Shaping a minibinder for a haloacid dehalogenase

How can a small protein cover greasy side chains while also satisfying the charged groups beside them? This site on a haloacid dehalogenase from the Parcubacteria group poses that problem: its helices display aromatic and aliphatic residues among polar ones, next to a strongly acidic loop.

Target sequence: MDNIWHNLKTRYRKFEEERRALATLSQEIRRSSKSLIHRILHHQSKEPAREIAVIKKLVDKVLLALRRNPDLYLVRSVAEGMEEYVELIFLECYRQNSNKILKYLPEDLDHEALIGGIADTSGELVRLARAKVDLAEAEKVHQYILELYEHFLDLEVSRNNKLRSKMEEVRRNMLRLEDTIFELKLKLPVK

Starting binder: MSDREIEELVAELREAARNARGRRATREAMRIIKKAAEKYDDPMFVFALILLFVHFAYRHRRRRR

Here is the predicted structure of the unmutated complex.
């Protein structure tokens, strides 16, 4: 009886230690990804792929722990970290206009992290277009967001609140960018 | 990419969502998507395929097919 109770307490404590360690790694993934996104948007990173490779090592550690103990998927910072990392990857794909960086996207991510990251990329693309104050870039970003939104419309999701919420976020970013394009066109010389 | 090649990708993604669950389905789908991405170097196309897979995964999970 006492040995059984001791074993249960030991297993519980070990799980809590693993949970805390995983949360710490996931918060670092999120912080490092947000930092790199910011530097990409402000042209302050010369070789983003090298920094992405470093962050991927942390991502691989988290995914390995999740394969060993799937109950750790319930840790909210894990989802937030993975979502931010997905956003980083897709932002860099857009910047390079190439799928080459996609090799750093793990194949066994949760699908909500994939959706969240793709949708959040639309927000960062709007920030990119506004930071450049460049009509050509704004129209390129608008075309990307329009195509993304059309794909969301083709998804007939009536019971998926997460997906529907992300579709509305993309729509708002599309409309915001249309306003930005209109403002830029008003400032251009008439010839 | 031809319409036929797109239809074949869609069928593969639907099958991946049907035949596995959770991260295993995602792993198979991402393998399919990354291979397509090597042939068609357009990030927006990849975005579309991921969204489509997630749609199938949500529908399959609720319908238990």
């Amino acid at each position: 009886m006492d040995n059984i109770w001791h074993n249960l307490k030991t297993r519980y404590r070990k799980f809590e230690e693993e949970r805390r360690a995983l949360a710490t790694l996931s918060q670092e993934i999120r912080r490092s990804s947000k930092s790199l996104i910011h530097r990409i948007l402000h042209h302050q990173s010369k070789e983003p792929a090298r920094e992405i490779a470093v962050i991927k090592k942390l991502v691989d550690k988290v995914l390995l722990a999740l394969r060993r103990n799937p109950d750790l998927y319930l840790v909210r910072s894990v989802a937030e970290g993975m979502e931010e990392y997905v956003e980083l990857i897709f932002l860099e794909c857009y910047r390079q206009n190439s799928n080459k960086i996609l090799k750093y996207l793990p194949e066994d991510l949760d699908h909500e992290a994939l959706i969240g990251g793709i949708a959040d990329t639309s927000g960062e693309l709007v920030r990119l277009a506004r930071a450049k104050v460049d009509l050509a870039e704004a129209e390129k970003v608008h075309q990307y967001i329009l195509e993304l939104y059309e794909h969301f419309l083709d998804l007939e999701v009536s019971r998926n609140n997460k997906l529907r919420s992300k579709m509305e976020e993309v729509r708002r970013n599309m409309l915001r960018l249309e306003d930005t394009i209109f403002e830029l066109k008003l400032k251009l010389p008439v010839k | 990419m031809s319409d036929r090649e797109i239809e074949e990708l869609v069928a593969e993604l639907r099958e991946a969502a049907r035949n596995a669950r959770g991260r295993r389905a995602t792993r198979e789908a991402m393998r399919i998507i990354k291979k397509a991405a090597e042939k068609y170097d357009d990030p927006m196309f990849v975005f579309a395929l991921i969204l489509l897979f997630v749609h199938f995964a949500y529908r399959h999970r609720r319908r238990r097919r």

All structures and outcomes here are computed from predicted models of the interface, not measured. Mutations are always in the binder, and each variant is compared with the baseline, the best design so far.

At the start, the binder's second helix offers Arg23, Arg27 and Lys34 to the target loop carrying Glu107 and Asp108. Its third helix lays Phe47, Ile50 and Val54 across target Phe90, Leu114, Ile115 and Ile118.

What happens on changing Arg23 to Thr, Thr26 to Ala, Arg27 to Met and Val54 to Glu?

Prediction: Computed binding is about the same, and the baseline stays. Met27 touches target Asp108 without arginine's salt bridge, and Thr23 lets go of target Tyr73. The binder shifts, however, and its Arg31 pairs with target Glu107, which may offset the losses.

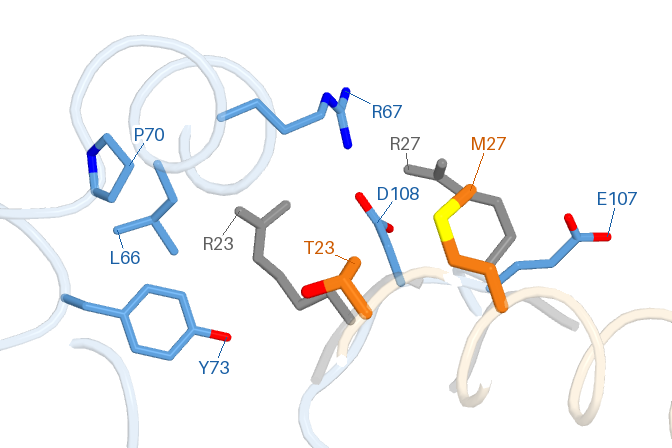
Arg23 to Thr and Arg27 to Met near target Tyr73, Glu107 and Asp108, with old side chains gray, new ones orange and target residues blue. Each close-up shows one of several predicted models, with close polar atoms joined by dashes; the discussion ignores those that don't recur across predictions.

How does the binder fare with Ala37 to Ser, Ile50 to Val, Val54 to Ala and Arg59 to Gly?

Prediction: It is predicted to bind more weakly, and cannot be placed reliably. In the baseline, Ile50 and Val54 cover the hydrophobic patch around target Phe90 and Ile115. Shortening both may leave it underfilled.

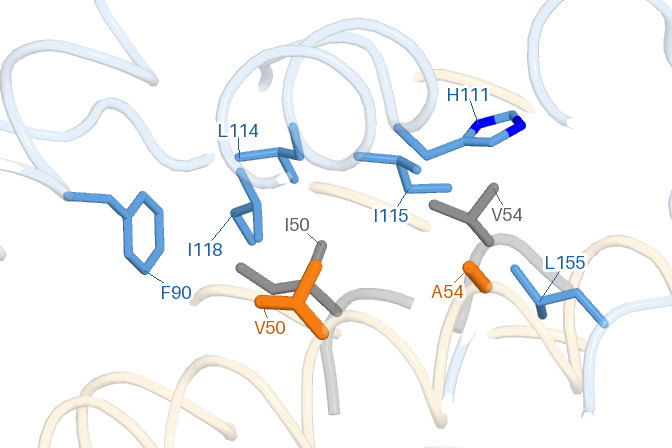
Ile50 to Val and Val54 to Ala near target Phe90, Leu114, Ile115 and Ile118.

What about Asp41 to Gln, in the loop before the third helix, with Met44 to Ile just inside that helix?

Prediction: The pair is predicted to improve binding and becomes the baseline. Met44 lay against target Tyr144 and Glu147, whereas Ile44 meets target Tyr94 and Tyr144, plausibly better company for a nonpolar side chain. Gln41 gives up aspartate's hydrogen bond to target Ser98 but holds target Asn99 through its backbone.

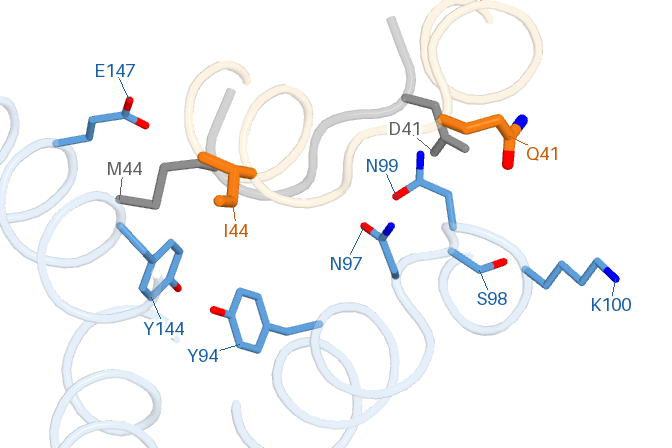
Met44 to Ile and Asp41 to Gln near target Tyr94, Ser98, Asn99 and Tyr144.

What follows from Ile44 to Tyr and, at the helix's other end, Arg62 to Asn?

Prediction: Computed binding goes down sharply. Tyr44 touches the same target tyrosines, though its bulk may fit them less well. Neutral Asn62 replaces a salt bridge to target Glu156 with a hydrogen bond and loses the bond to the backbone of target Leu155. Either mutation could be responsible.

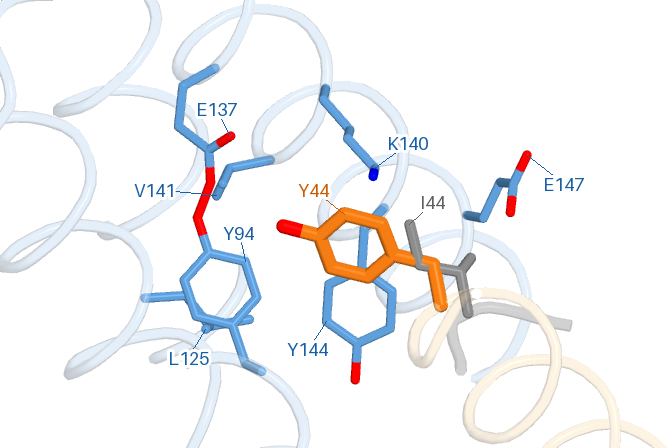
Ile44 to Tyr near target Tyr94, Lys140 and Tyr144.

Where do Gln41 to Ser, Phe47 to Val, Phe53 to Leu and Arg62 to Lys lead?

Prediction: Predicted affinity is lower. Val47 keeps target Phe90 and reaches Ile118, but abandons the target's Cys93, Tyr94 and Tyr144. Leu53 leaves target His111, and Lys62, although still positive, no longer pairs with target Glu156. These losses may add up.

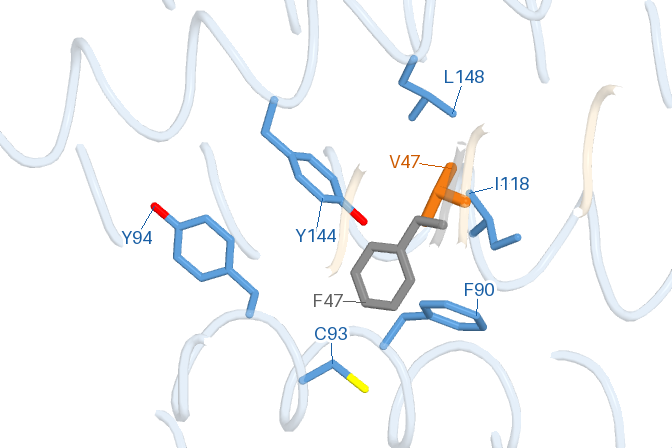
Phe47 to Val near target Phe90, Cys93, Tyr94 and Ile118.

What is the effect of Ala37 to Met, Tyr40 to Arg, Pro43 to Val and Ala48 to Asn?

Prediction: Together they are predicted to impair binding. Asn48 gains contact with target Tyr144, but Arg40 drops the backbone hydrogen bond to target Asn99, and Val43 lacks proline's contact with target Tyr94. Binder Lys34 also loses contacts along the acidic loop, so the cost may be widely spread.

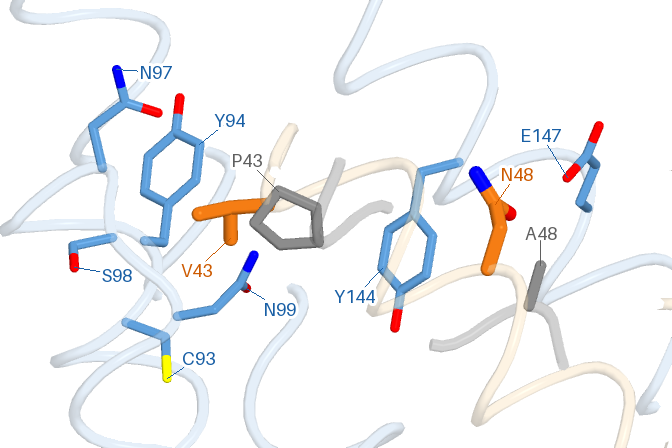
Pro43 to Val and Ala48 to Asn near target Cys93, Asn97 and Tyr144.

How does the third helix take Phe47 to Pro and Ala57 to Asn?

Prediction: Predicted affinity hardly moves, and neither mutation is kept. Pro47 trades target Cys93, Tyr94 and Tyr144 for Ile118, while Asn57 stays against target His111. Proline usually strains a helix, and the contacts do not explain this tolerance.

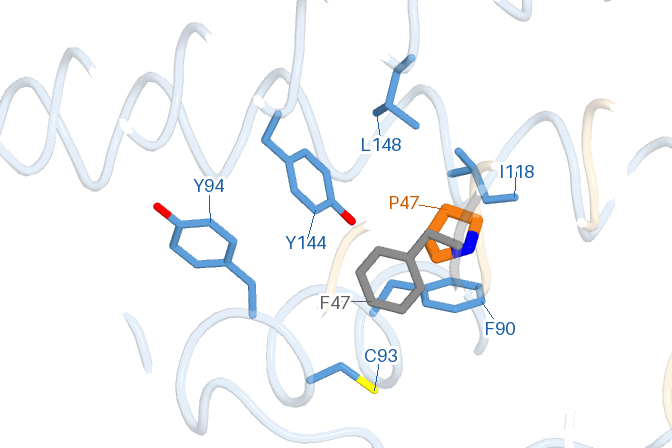
Phe47 to Pro near target Phe90, Tyr94 and Ile118.

What comes of Arg23 to Tyr, Phe47 to Leu, Arg59 to His and Arg61 to Tyr?

Prediction: This variant is predicted to bind far more weakly, with no dependable model of the complex. Arg23 had rested on target Tyr73 and Asp108, while Arg59 and Arg61 only grazed the surface. Removing so much positive charge may reduce attraction to an acidic site, though Leu47 could also contribute.

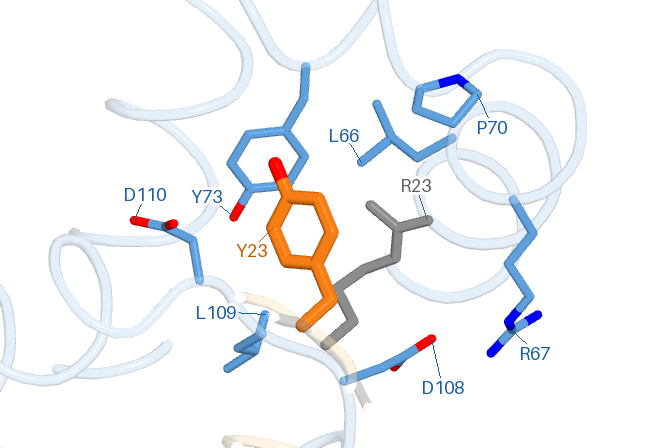
Arg23 to Tyr near target Arg67, Tyr73 and Asp108.

What if the mutations are Asp42 to Tyr and Ile44 to Leu?

Prediction: They are predicted to diminish binding greatly, and the binder's position becomes uncertain. Leucine branches differently from isoleucine and may sit less well against target Tyr94 and Tyr144. Asp42 only brushed target Asn99, but an aspartate just before a helix can stabilize its first turn.

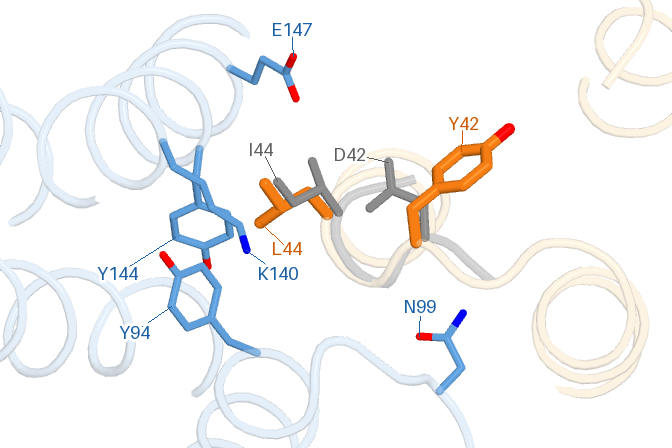
Ile44 to Leu and Asp42 to Tyr near target Tyr94, Asn99 and Tyr144.

How do Thr26 to Ile, Ile50 to Phe, Val54 to Pro and Arg59 to Tyr play out?

Prediction: Computed binding drops steeply, and no trustworthy arrangement emerges. Isoleucine lacks the hydroxyl of Thr26, which hydrogen-bonded to target His111 and the Leu109 backbone. Phe50 might crowd target Phe90 and Ile118, and Pro54 might bend the helix.

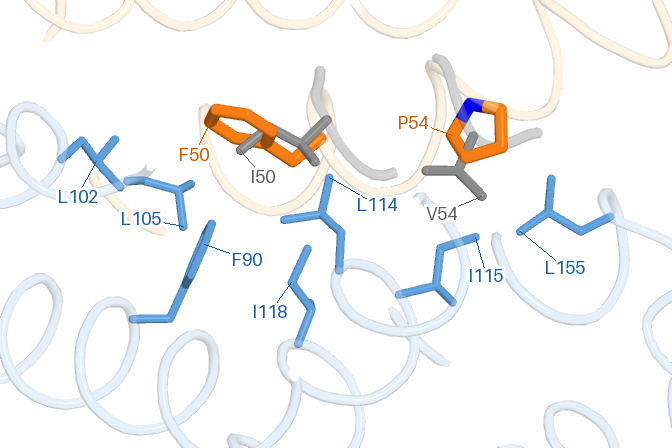
Ile50 to Phe and Val54 to Pro near target Phe90, Leu114, Ile115 and Ile118.

What do Asp42 to Ser, Val54 to Leu, Tyr58 to Phe and Arg61 to Lys do?

Prediction: Predicted affinity is much lower. Leu54 and Phe58 both settle against target His111 and Ile115, but without a hydroxyl, Phe58 loses the hydrogen bond to target Glu112. Binder Thr26 also releases the backbone of target Leu109. These polar losses are one possible cause.

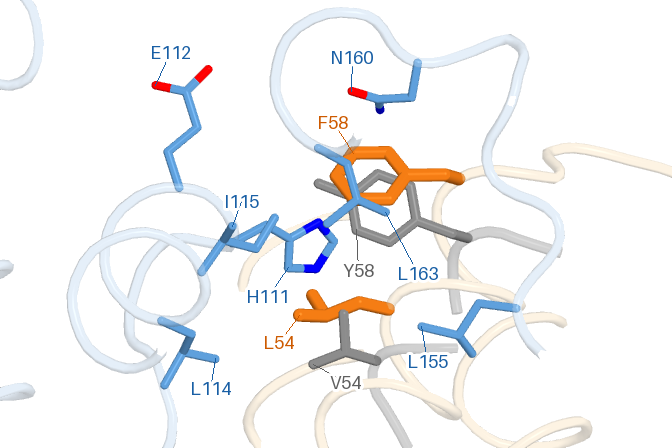
Tyr58 to Phe and Val54 to Leu near target His111, Glu112 and Ile115.

What results from Thr26 to Arg with Ile44 to Ala?

Prediction: The pair is predicted to impair binding severely, leaving the docking unresolved. Alanine is probably too short to span target Tyr94 and Tyr144. Arginine suits the acidic loop in charge, but may be too long for threonine's place beside target Leu109 and His111.

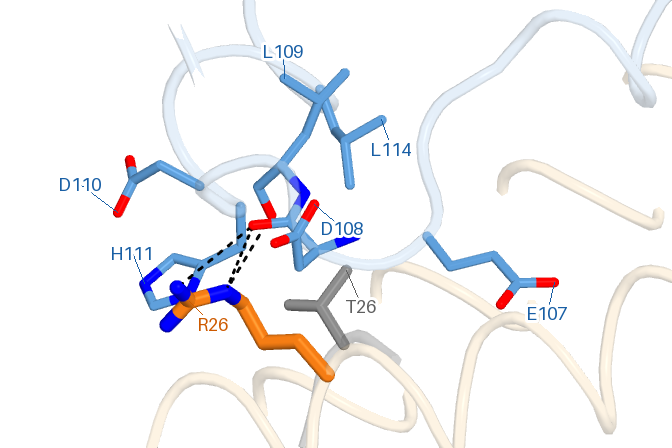
Thr26 to Arg near target Asp108, Leu109 and His111.

What about the loop mutations Ala20 to Pro and Gly22 to Ser, with Pro43 to Val and Ala48 to Lys?

Prediction: This variant is predicted to bind more tightly and becomes the baseline. Where Ala48 made no lasting contact, Lys48 lies along target Tyr144 and forms a salt bridge with target Glu147. Pro20 and Ser22 scarcely engage the target, and Val43 has the same partners as in the earlier Asn48 variant. Lysine is thus a likely contributor, though no variant isolates it.

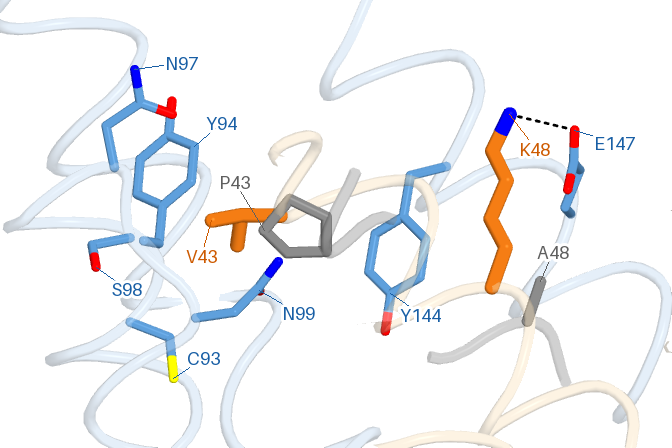
Pro43 to Val and Ala48 to Lys near target Cys93, Tyr144 and Glu147.

How does this baseline respond to Met30 to Ile and Gln41 to Asp?

Prediction: Computed binding stays about level, so the baseline stands. Ile30 covers target Leu105 and Glu107 as methionine did, and Asp41 hydrogen-bonds to the backbone of target Asn99. Restoring aspartate at little cost hints that Ile44 mattered more in the earlier gain.

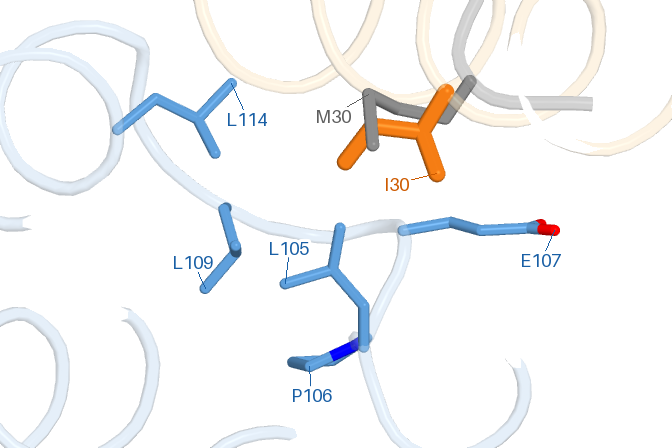
Met30 to Ile near target Leu105, Pro106 and Glu107.

What happens with Ala37 to Gly and His55 to Ala?

Prediction: Predicted affinity is essentially unchanged, and the variant is set aside. Gly37 keeps the backbone hydrogen bond to target Asn99. Ala55 loses hydrogen bonds to target His151 and Asp154, perhaps balanced by new packing of binder Leu51 against target Tyr144 and Glu147.

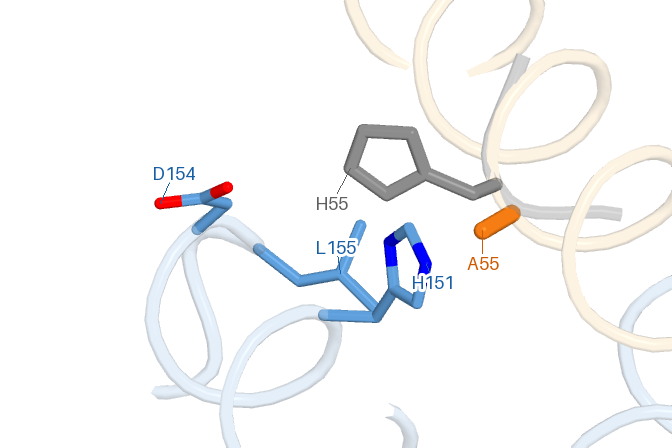
His55 to Ala near target His151, Asp154 and Leu155.

Where do Tyr40 to Phe and Val54 to Leu leave the design?

Prediction: It is predicted to bind about as well, and the baseline holds. Position 40 bonds to target Asn99 through its backbone, which needs no hydroxyl. Leu54 retains valine's contacts with target His111, Leu114 and Ile115, suggesting that leucine alone does not explain the Phe58 variant's decline.

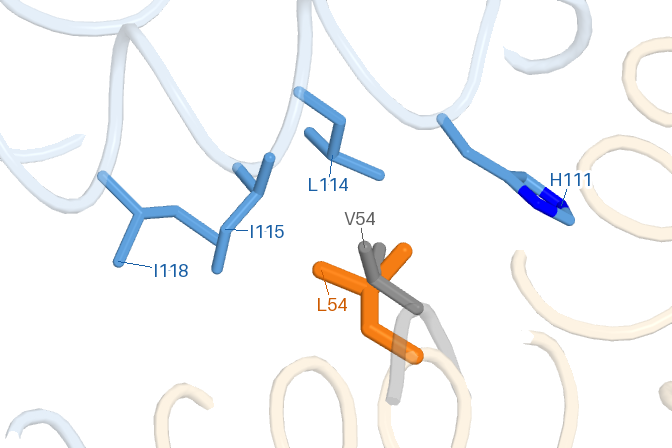
Val54 to Leu near target His111, Leu114 and Ile115.

What is the effect of Pro20 to Tyr, Arg31 to Asn, Asp42 to Asn and Lys48 to Leu?

Prediction: Computed binding goes far down, and the complex cannot be modelled with confidence. In the baseline, Arg31, Asp42 and Lys48 form salt bridges with target Glu107, Lys140 and Glu147, respectively. Neutral replacements cannot, which plausibly explains the fall.

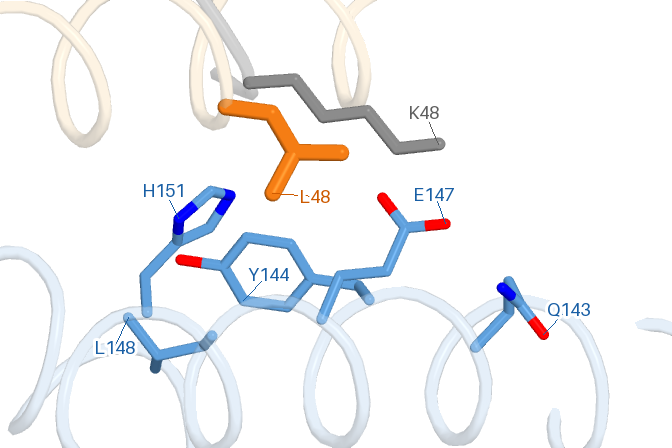
Lys48 to Leu near target Tyr144, Glu147 and His151.

The best design overall carries Ala20 to Pro, Gly22 to Ser, Asp41 to Gln, Pro43 to Val, Met44 to Ile and Ala48 to Lys. It is predicted to bind far more tightly than the start, with a confidently modelled interface.

Final binder: MSDREIEELVAELREAARNPRSRRATREAMRIIKKAAEKYQDVIFVFKLILLFVHFAYRHRRRRR

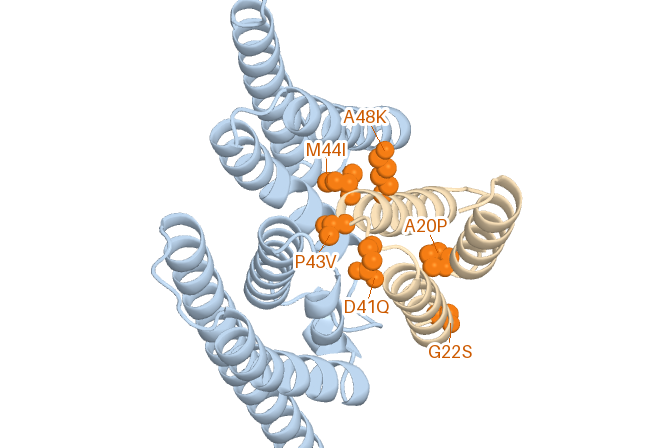
The final complex, with the target pale blue, the binder pale orange and side chains that differ from the start as orange spheres.

The predictions favor a hydrophobic helix face bordered by matched charges. At its center, they favor isoleucine at binder position 44 against target Tyr94 and Tyr144, with nonpolar residues at 47, 50 and 54 over the patch around target Phe90 and Ile115. Around it, they favor Lys48 toward target Glu147, Asp42 toward target Lys140, and Arg27, Arg31 and Lys34 along the acidic loop. Hydroxyl-bearing Thr26 and Tyr58 look worth keeping, while positions 30, 37, 40, 41, 54 and 55 allow some variation.

Because the mutations came in groups, the cautions are tentative: the predictions argue against tyrosine, leucine or alanine at 44, against shrinking 50 and 54 together, and against neutralizing the charges at 31, 42 and 48 all at once.